A binder to the twitching motility protein PilT faces a chemically mixed site. Helices presenting aliphatic and aromatic side chains lie beside a loop with both polar and nonpolar groups, and charged residues are scattered across the surface. Covering such a patch displaces water, which is favorable for its greasy parts but costly for any polar group left without a partner.

Target sequence: MAGGFPVRLLLDTSAVLHLAAGSLPPQATDVLRAGTPATISPVTPWELAIKVKGGKLTLPLPPLEYVISLTNRYRLAFSPASLDAPLLCAAADLPLIHRDPFDRILVATAIREQFAIVTPDRTIGSYPGVTTVW

The starting design, an 89-residue minibinder: SYLAAKLAEPGLTEQQKLHLLMLLFIEKQIERYPEEGKGMPGANENIADLYDYALDSIDVFADEDPAHQAFYDEIRAEVAKQYEEWKNQ

Predicted starting complex, target first:
Amino acid sequence: MAGGFPVRLLLDTSAVLHLAAGSLPPQATDVLRAGTPATISPVTPWELAIKVKGGKLTLPLPPLEYVISLTNRYRLAFSPASLDAPLLCAAADLPLIHRDPFDRILVATAIREQFAIVTPDRTIGSYPGVTTVW
Amino acid sequence: SYLAAKLAEPGLTEQQKLHLLMLLFIEKQIERYPEEGKGMPGANENIADLYDYALDSIDVFADEDPAHQAFYDEIRAEVAKQYEEWKNQ
Repeated sequence: MAGGFPVRLLLDTSAVLHLAAGSLPPQATDVLRAGTPATISPVTPWELAIKVKGGKLTLPLPPLEYVISLTNRYRLAFSPASLDAPLLCAAADLPLIHRDPFDRILVATAIREQFAIVTPDRTIGSYPGVTTVW
Repeated sequence: SYLAAKLAEPGLTEQQKLHLLMLLFIEKQIERYPEEGKGMPGANENIADLYDYALDSIDVFADEDPAHQAFYDEIRAEVAKQYEEWKNQ
């Protein structure tokens, strides 16, 4: 955004984990410190639960409890965007630029609701109509 | 497909409907990979990851919905069967 910060942010799961670890890069940190409204998708605690169940991730708390603690600590909100059949169809129809089903849902959400996505994943920025922060 | 027929059944809870929609989303991604993922490195690994996500999600939803274990057992068996068939192609 020329001369300004994005209006609303949507953190992907990696960004949430970076926030918790204190390892967000300067651009993402600056946007959050500027008071830009920051949200987490309701699918994020679900993605974490699946990854923990599958042995691909270890968390210090049960996944939902962990996410709730982060929203309280960092004053984040869950996004009000509904997870409905039209959104899931839009995510399914996205070009196969990114393969992760949860990231595709986030991209579709960001396009519909005009969020900027906080993510370390450069591939997400390749979708038309998507603005990323990192 | 099996998941689409399942979603059309009467009497599903909202949680069951949401999970079936997510599984249908994953199923559509799996169906697109053979054509649209042609020439992409790791296509077989990506399809395997999608089946793993589907099975793990069923376990997560089953843990949170003990009243409907038979529903999740049936879906798990079908997804696992599809995964084994895919592996053996």

The structures and binding effects described here may be plausible, but all are computed and none is measured. Each variant is built on, and compared with, the best design so far, called the incumbent.

## Variant 1: Q29L

With Q29L, in the binder's second helix, predicted binding is improved. The starting design cannot be placed reliably on PilT, whereas this variant docks with Leu29 against target Pro101 and Arg104. A proline ring and the hydrocarbon stem of an arginine probably suit leucine better than they suit glutamine's polar amide. This variant becomes the incumbent.

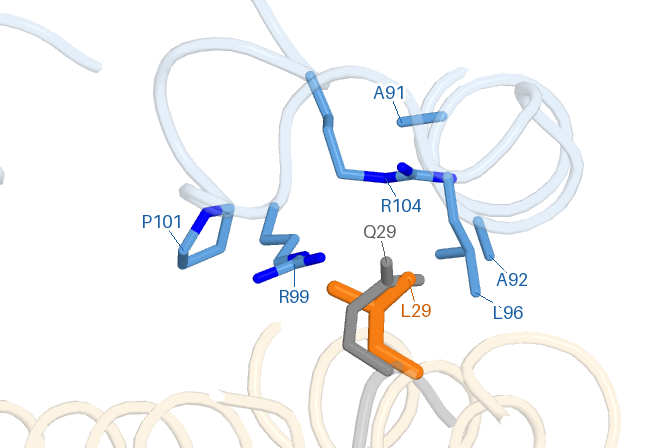
Q29L near target Pro101 and Arg104, with the old side chain in gray, the new one in orange and target residues in blue. These views use one predicted model apiece and draw its polar contacts as dashes; the description keeps to bonds found in a majority of the models.

## Variant 2: F25W/E36T

The pair F25W/E36T is predicted to be severely damaging and is dropped. In the incumbent's second helix, Phe25 nestles among target Leu88, Ala91, Ala92, Pro101 and Ile105, while Glu36 rests on target Leu96. The variant has no dependable binding mode. Tryptophan may overfill the nonpolar pocket, but this result alone cannot separate the edits.

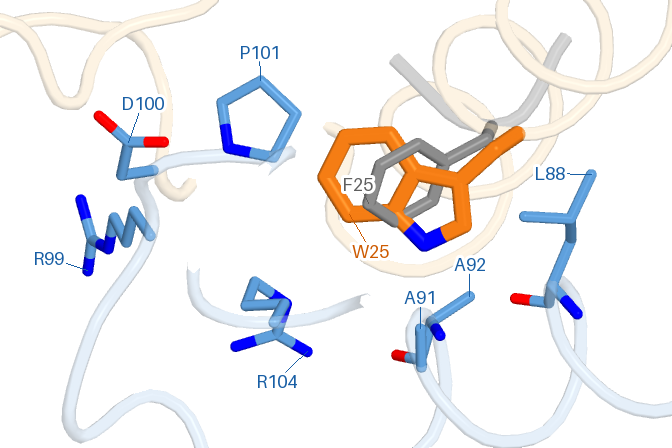
F25W beside target Leu88, Ala91, Ala92 and Pro101.

## Variant 3: M22Q/R32I

M22Q/R32I reduces predicted binding, so the incumbent stands. Before these second-helix edits, Met22 touches target Trp46, and Arg32 lies against target Leu96 while hydrogen-bonding to the backbone of Ala92 and Leu94. Afterward, the binder's placement is uncertain. A more polar residue at 22, the loss of arginine's hydrogen bonds, or both could outweigh any relief from removing a positive charge near target Arg104.

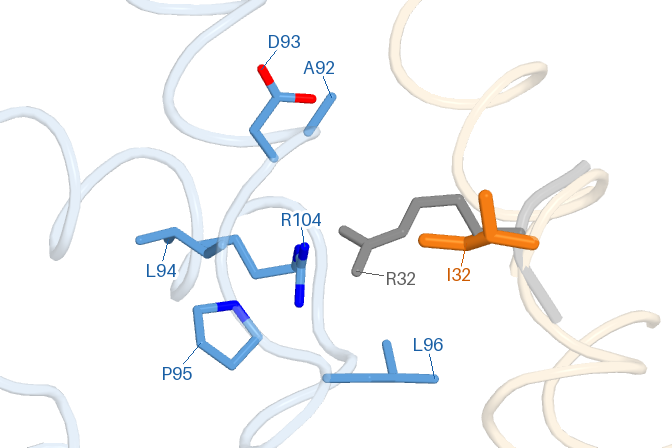
R32I with target Ala92, Leu94, Leu96 and Arg104.

## Variant 4: M40E

M40E leaves predicted binding essentially unchanged and is not kept. Met40, in a binder loop, leans on target Leu96, while glutamate finds no lasting partner. This nonpolar contact appears to contribute little.

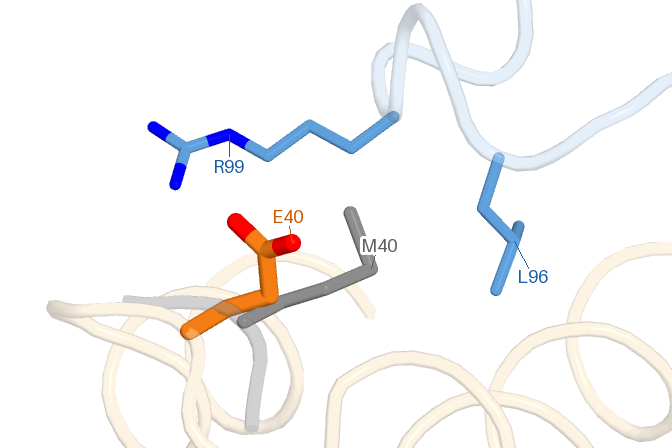
M40E near target Leu96 and Arg99.

## Variant 5: L50E

With L50E, in the binder's third helix, predicted binding is reduced, and leucine stays. Both side chains touch target Pro101, so the difference probably lies in their chemistry. A carboxylate beside a proline ring gives up some water and receives no hydrogen bond in return.

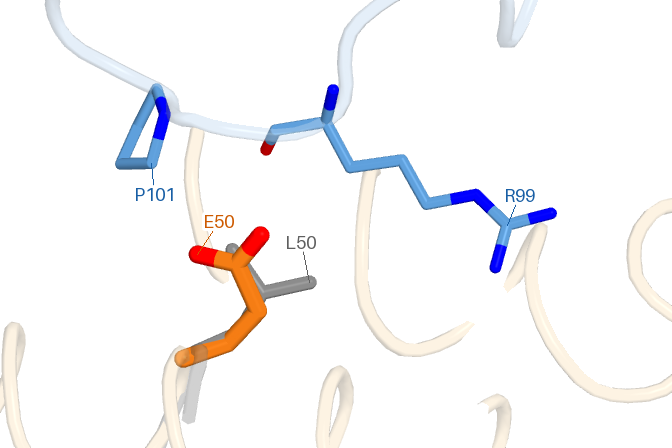
L50E next to target Arg99 and Pro101.

## Variant 6: F25W

On its own, F25W is predicted to be highly damaging and is rejected. Phenylalanine's fit among target Leu88, Ala91, Ala92, Pro101 and Ile105 gives way to a complex with no trustworthy arrangement. This edit is therefore enough to produce a loss like that in variant 2, plausibly because the fused indole rings are too broad for the pocket.

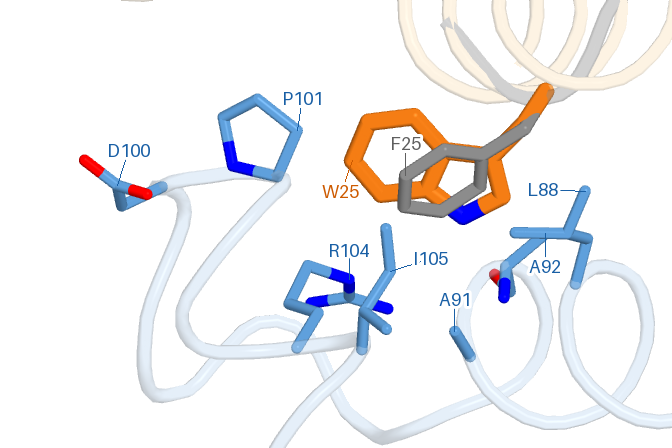
F25W laid onto the earlier design's pose, among target Leu88, Ala92, Pro101 and Ile105.

## Variant 7: D63E

D63E is predicted to be tolerated, without a gain that would carry it forward. Either acid at this third-helix position forms a salt bridge with target Lys53, whose flexible side chain can presumably accommodate the extra methylene.

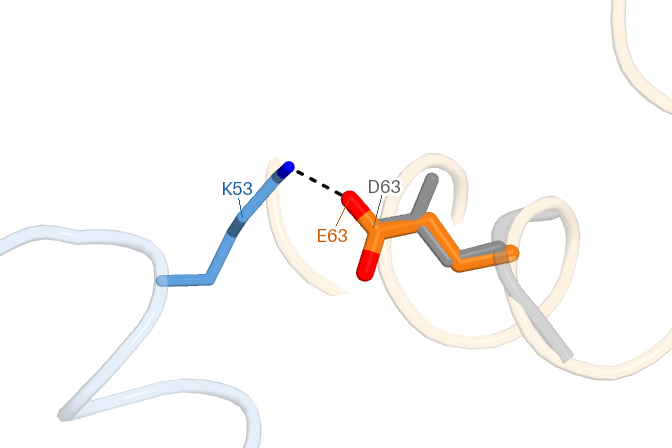
D63E opposite target Lys53.

## Variant 8: L29K

L29K sharply reduces predicted binding, and Leu29 remains. Leucine covers target Pro101 and Arg104, but with lysine, as with the original glutamine, no convincing docked structure emerges. Together, the three residues suggest a need for a nonpolar side chain here. Lysine may also be repelled by the target arginine.

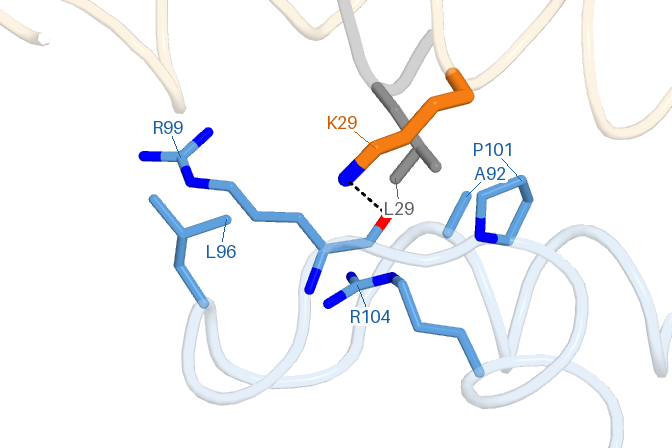
L29K near target Ala92, Pro101 and Arg104.

## Variant 9: F25Y/Q82E

With F25Y/Q82E, predicted binding is greatly improved, and both edits enter the incumbent. Tyr25 keeps phenylalanine's pocket contacts and adds a hydrogen bond to the backbone of target Pro101. Position 82, in the binder's fourth helix, makes no persistent contact before or after.

Elsewhere, binder Ser57 gains a hydrogen bond to target Trp46, while binder Asn46, Tyr53 and Phe61 lose their respective contacts with target Arg99, Asp100 and Trp46. Tyrosine is the likelier source of the gain, since its hydroxyl can satisfy a backbone group without widening the ring, but neither edit is tested alone.

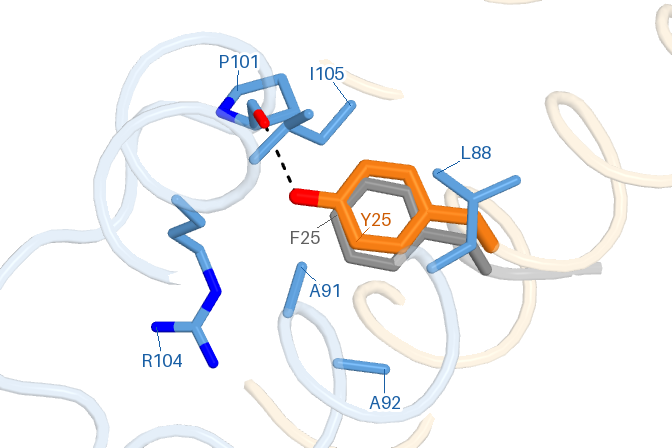
F25Y among target Leu88, Ala91, Ala92, Pro101 and Ile105.

## Variant 10: I26V

I26V, in the second helix, is predicted to be damaging and is discarded. Neither residue consistently touches PilT in this comparison, and binder Phe61 even regains contact with target Trp46. The contacts do not explain the loss, though isoleucine's extra carbon might support the binder's own packing.

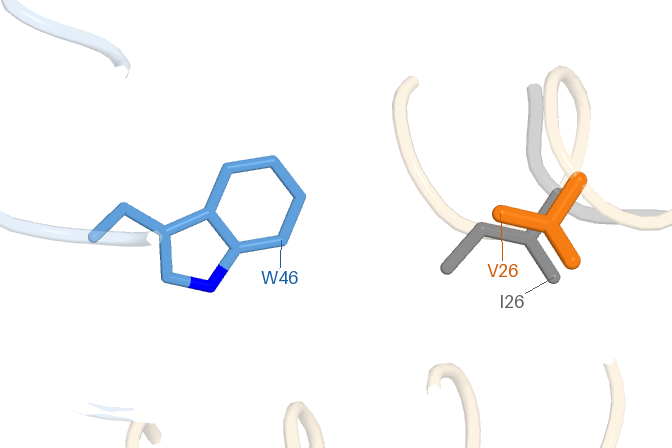
I26V and target Trp46.

## Variant 11: L18F/M22L

After L18F/M22L, predicted binding is much reduced, and neither edit is kept. Binder Leu18 touches target Leu83, and phenylalanine extends that reach to Pro42 and Trp46. Leu22, like methionine, meets target Trp46.

However, the binder shifts. Its Leu21 picks up target Leu83, Asp84 and Leu88, while its Lys28 leaves Ala92 and its Leu29 leaves Pro101 and Arg104. New packing at one end of the second helix seems to come at the expense of more valuable packing farther along.

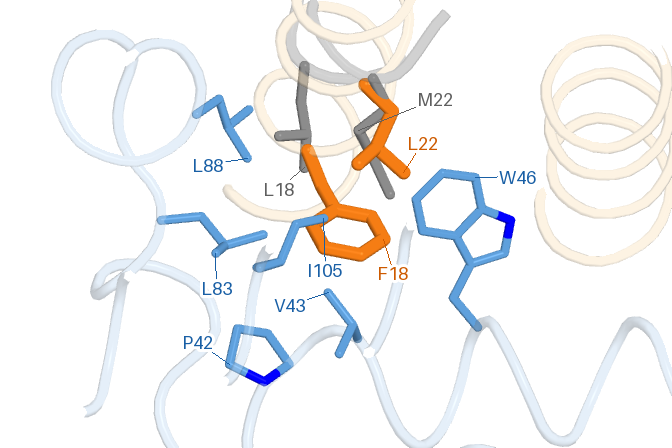
L18F/M22L with target Pro42, Trp46 and Leu83.

## Variant 12: E36W/D56W

E36W/D56W is predicted to be tolerated but no better, so the incumbent holds. Binder Trp36 retains target Leu96 and adds Arg104. In the third helix, Asp56 touches only target Lys53, whereas tryptophan also reaches Ile50, Gly54 and Lys56. Binder Val60 meanwhile loses target Ile50. Broader coverage brings no net benefit, although opposing effects of the two edits could be hidden.

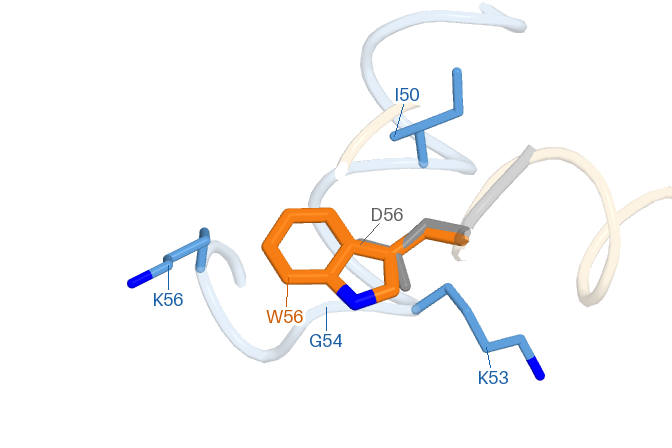
D56W beside target Ile50, Lys53, Gly54 and Lys56.

## Variant 13: K28M

With K28M, predicted binding is about the same, and lysine stays. Methionine preserves this second-helix position's contact with target Ala92 and adds Cys89, and binder Leu29 also reaches Ala92. These gains may be offset as binder Leu18 parts from target Leu83 and binder Val60 from target Ile50.

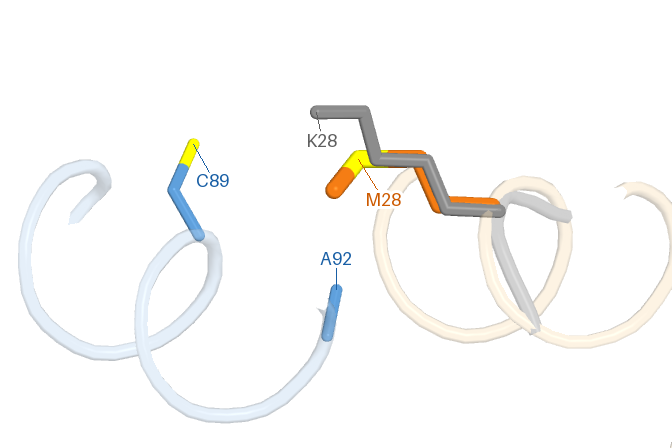
K28M near target Cys89 and Ala92.

## Variant 14: Y25M/N46W

Y25M/N46W is predicted to be strongly damaging and is set aside. Met25 still touches target Ala92, Pro101 and Ile105, but lacks tyrosine's contacts with Leu88 and Ala91 and its backbone hydrogen bond. At binder position 46, tryptophan lies against target Arg99, which asparagine only grazes.

Binder Ser57 also loses its hydrogen bond to target Trp46, and gains elsewhere, including a salt bridge from binder Lys28 to target Asp93, do not compensate. An underfilled pocket is a reasonable explanation, though N46W may share the blame.

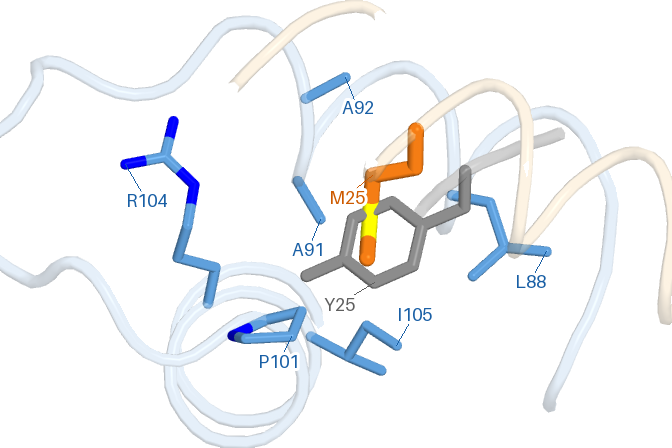
Y25M among target Leu88, Ala91, Pro101 and Ile105.

## Variant 15: Y33F/V60I

Y33F/V60I has little effect on predicted binding and is not adopted. Phe33 stays against target Leu96 and Arg99 but cannot make tyrosine's hydrogen bond to the Arg99 backbone. Ile60 keeps valine's contacts with target Ala49 and Ile50 but loses Lys53.

The salt bridge from binder Asp63 also disappears, as does binder Ser57's contact with target Ile50, while binder Arg32 gains a hydrogen bond to the target Asp93 backbone. The lost polar links seem dispensable, perhaps because water can replace them.

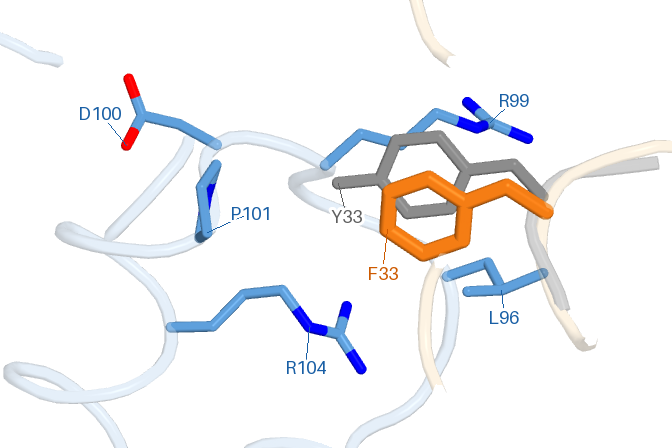
Y33F alongside target Leu96 and Arg99.

## Variant 16: D56L

D56L is predicted to be advantageous and joins the incumbent. Where aspartate meets only target Lys53, leucine spans Ile50, Lys53 and Gly54. Binder Val60 loses target Ile50, but binder Leu29, Arg32 and Asn46 gain contacts with target Ala92, the Asp93 backbone and Arg99, respectively.

A nonpolar side chain plausibly suits this stretch of helix, since even lysine offers a hydrocarbon stem. Tryptophan reaches the same residues in variant 12 without a gain, so leucine's compact size may matter, although E36W clouds that comparison.

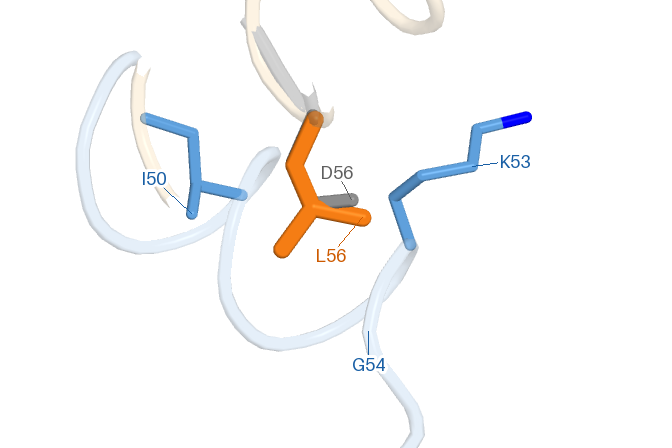
D56L beside target Ile50, Lys53 and Gly54.

## Variant 17: G37Q

Predicted binding is effectively unchanged by G37Q, which is not retained. Gly37, in a binder loop, only brushes target Leu96 and Arg99, whereas glutamine rests on the former and hydrogen-bonds to the latter. The cost of ordering and desolvating a flexible side chain may cancel those gains.

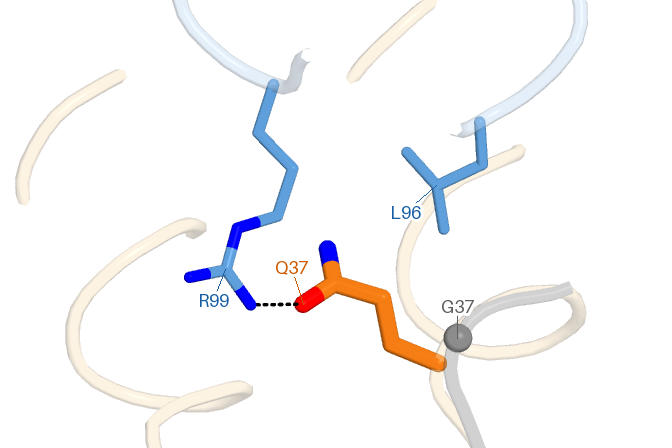
G37Q near target Leu96 and Arg99.

## Variant 18: G37Q/M40E

Combined as G37Q/M40E, the two loop edits are predicted to be neutral, leaving the incumbent in place. Gln37 now lies against target Arg99, while Glu40 largely gives up methionine's contact with that residue and binder Asn46 loses its own. Despite their opposite charges, the glutamate and arginine form no salt bridge.

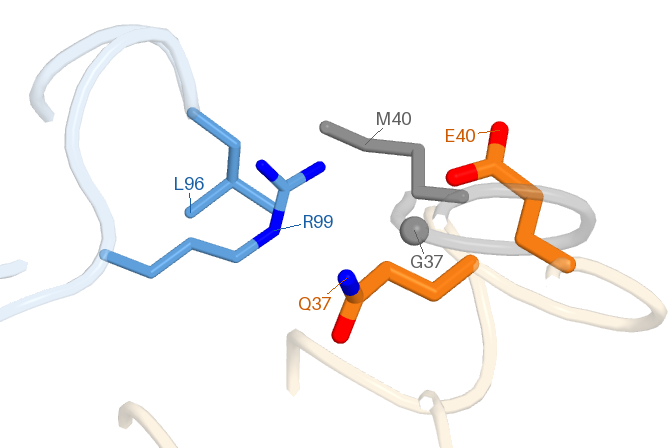
G37Q/M40E with target Leu96 and Arg99.

## Variant 19: D63E

Tried on the current incumbent, D63E again leaves predicted binding about level and is not kept. The salt bridge to target Lys53 survives. The contacts that binder Leu29, Arg32 and Asn46 gained in variant 16 vanish without evident cost, suggesting that they are secondary.

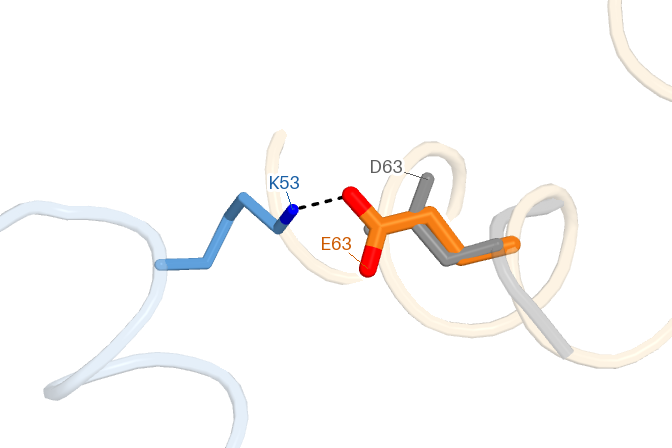
D63E facing target Lys53.

## What this target wants from a binder

The best design overall is variant 16, carrying F25Y/Q29L/D56L/Q82E. Its predicted binding is far better than that of the starting design, and its interface is modelled with confidence.

Final sequence: SYLAAKLAEPGLTEQQKLHLLMLLYIEKLIERYPEEGKGMPGANENIADLYDYALLSIDVFADEDPAHQAFYDEIRAEVAKEYEEWKNQ

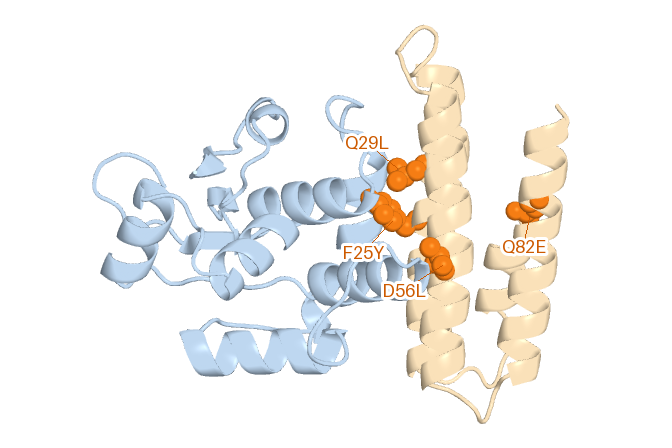
The final complex, with the target in pale blue, the binder in pale orange and side chains that differ from the start as orange spheres.

The predictions favor an interface anchored by binder positions 25 and 29. Position 25 calls for a single aromatic ring in the pocket formed by target Leu88, Ala91, Ala92, Pro101 and Ile105, apparently best supplied by tyrosine with its backbone hydrogen bond. Position 29 favors leucine against target Pro101 and Arg104. On the third helix, leucine beats an acidic residue both at 50, facing target Pro101, and at 56, facing target Ile50, Lys53 and Gly54.

Binder Ile26 is worth preserving, as are Leu18, Met22 and the backbone-binding Arg32, although the evidence for those three comes from paired edits. Binder positions 28, 33, 36, 37, 40, 60 and 63 accept at least some substitutions with little predicted effect.

The predictions argue against tryptophan at 25, and probably methionine too, against polar or charged residues at 29, and against glutamate at 50. They also disfavor extra packing that pulls the second helix away from target Pro101 and Arg104.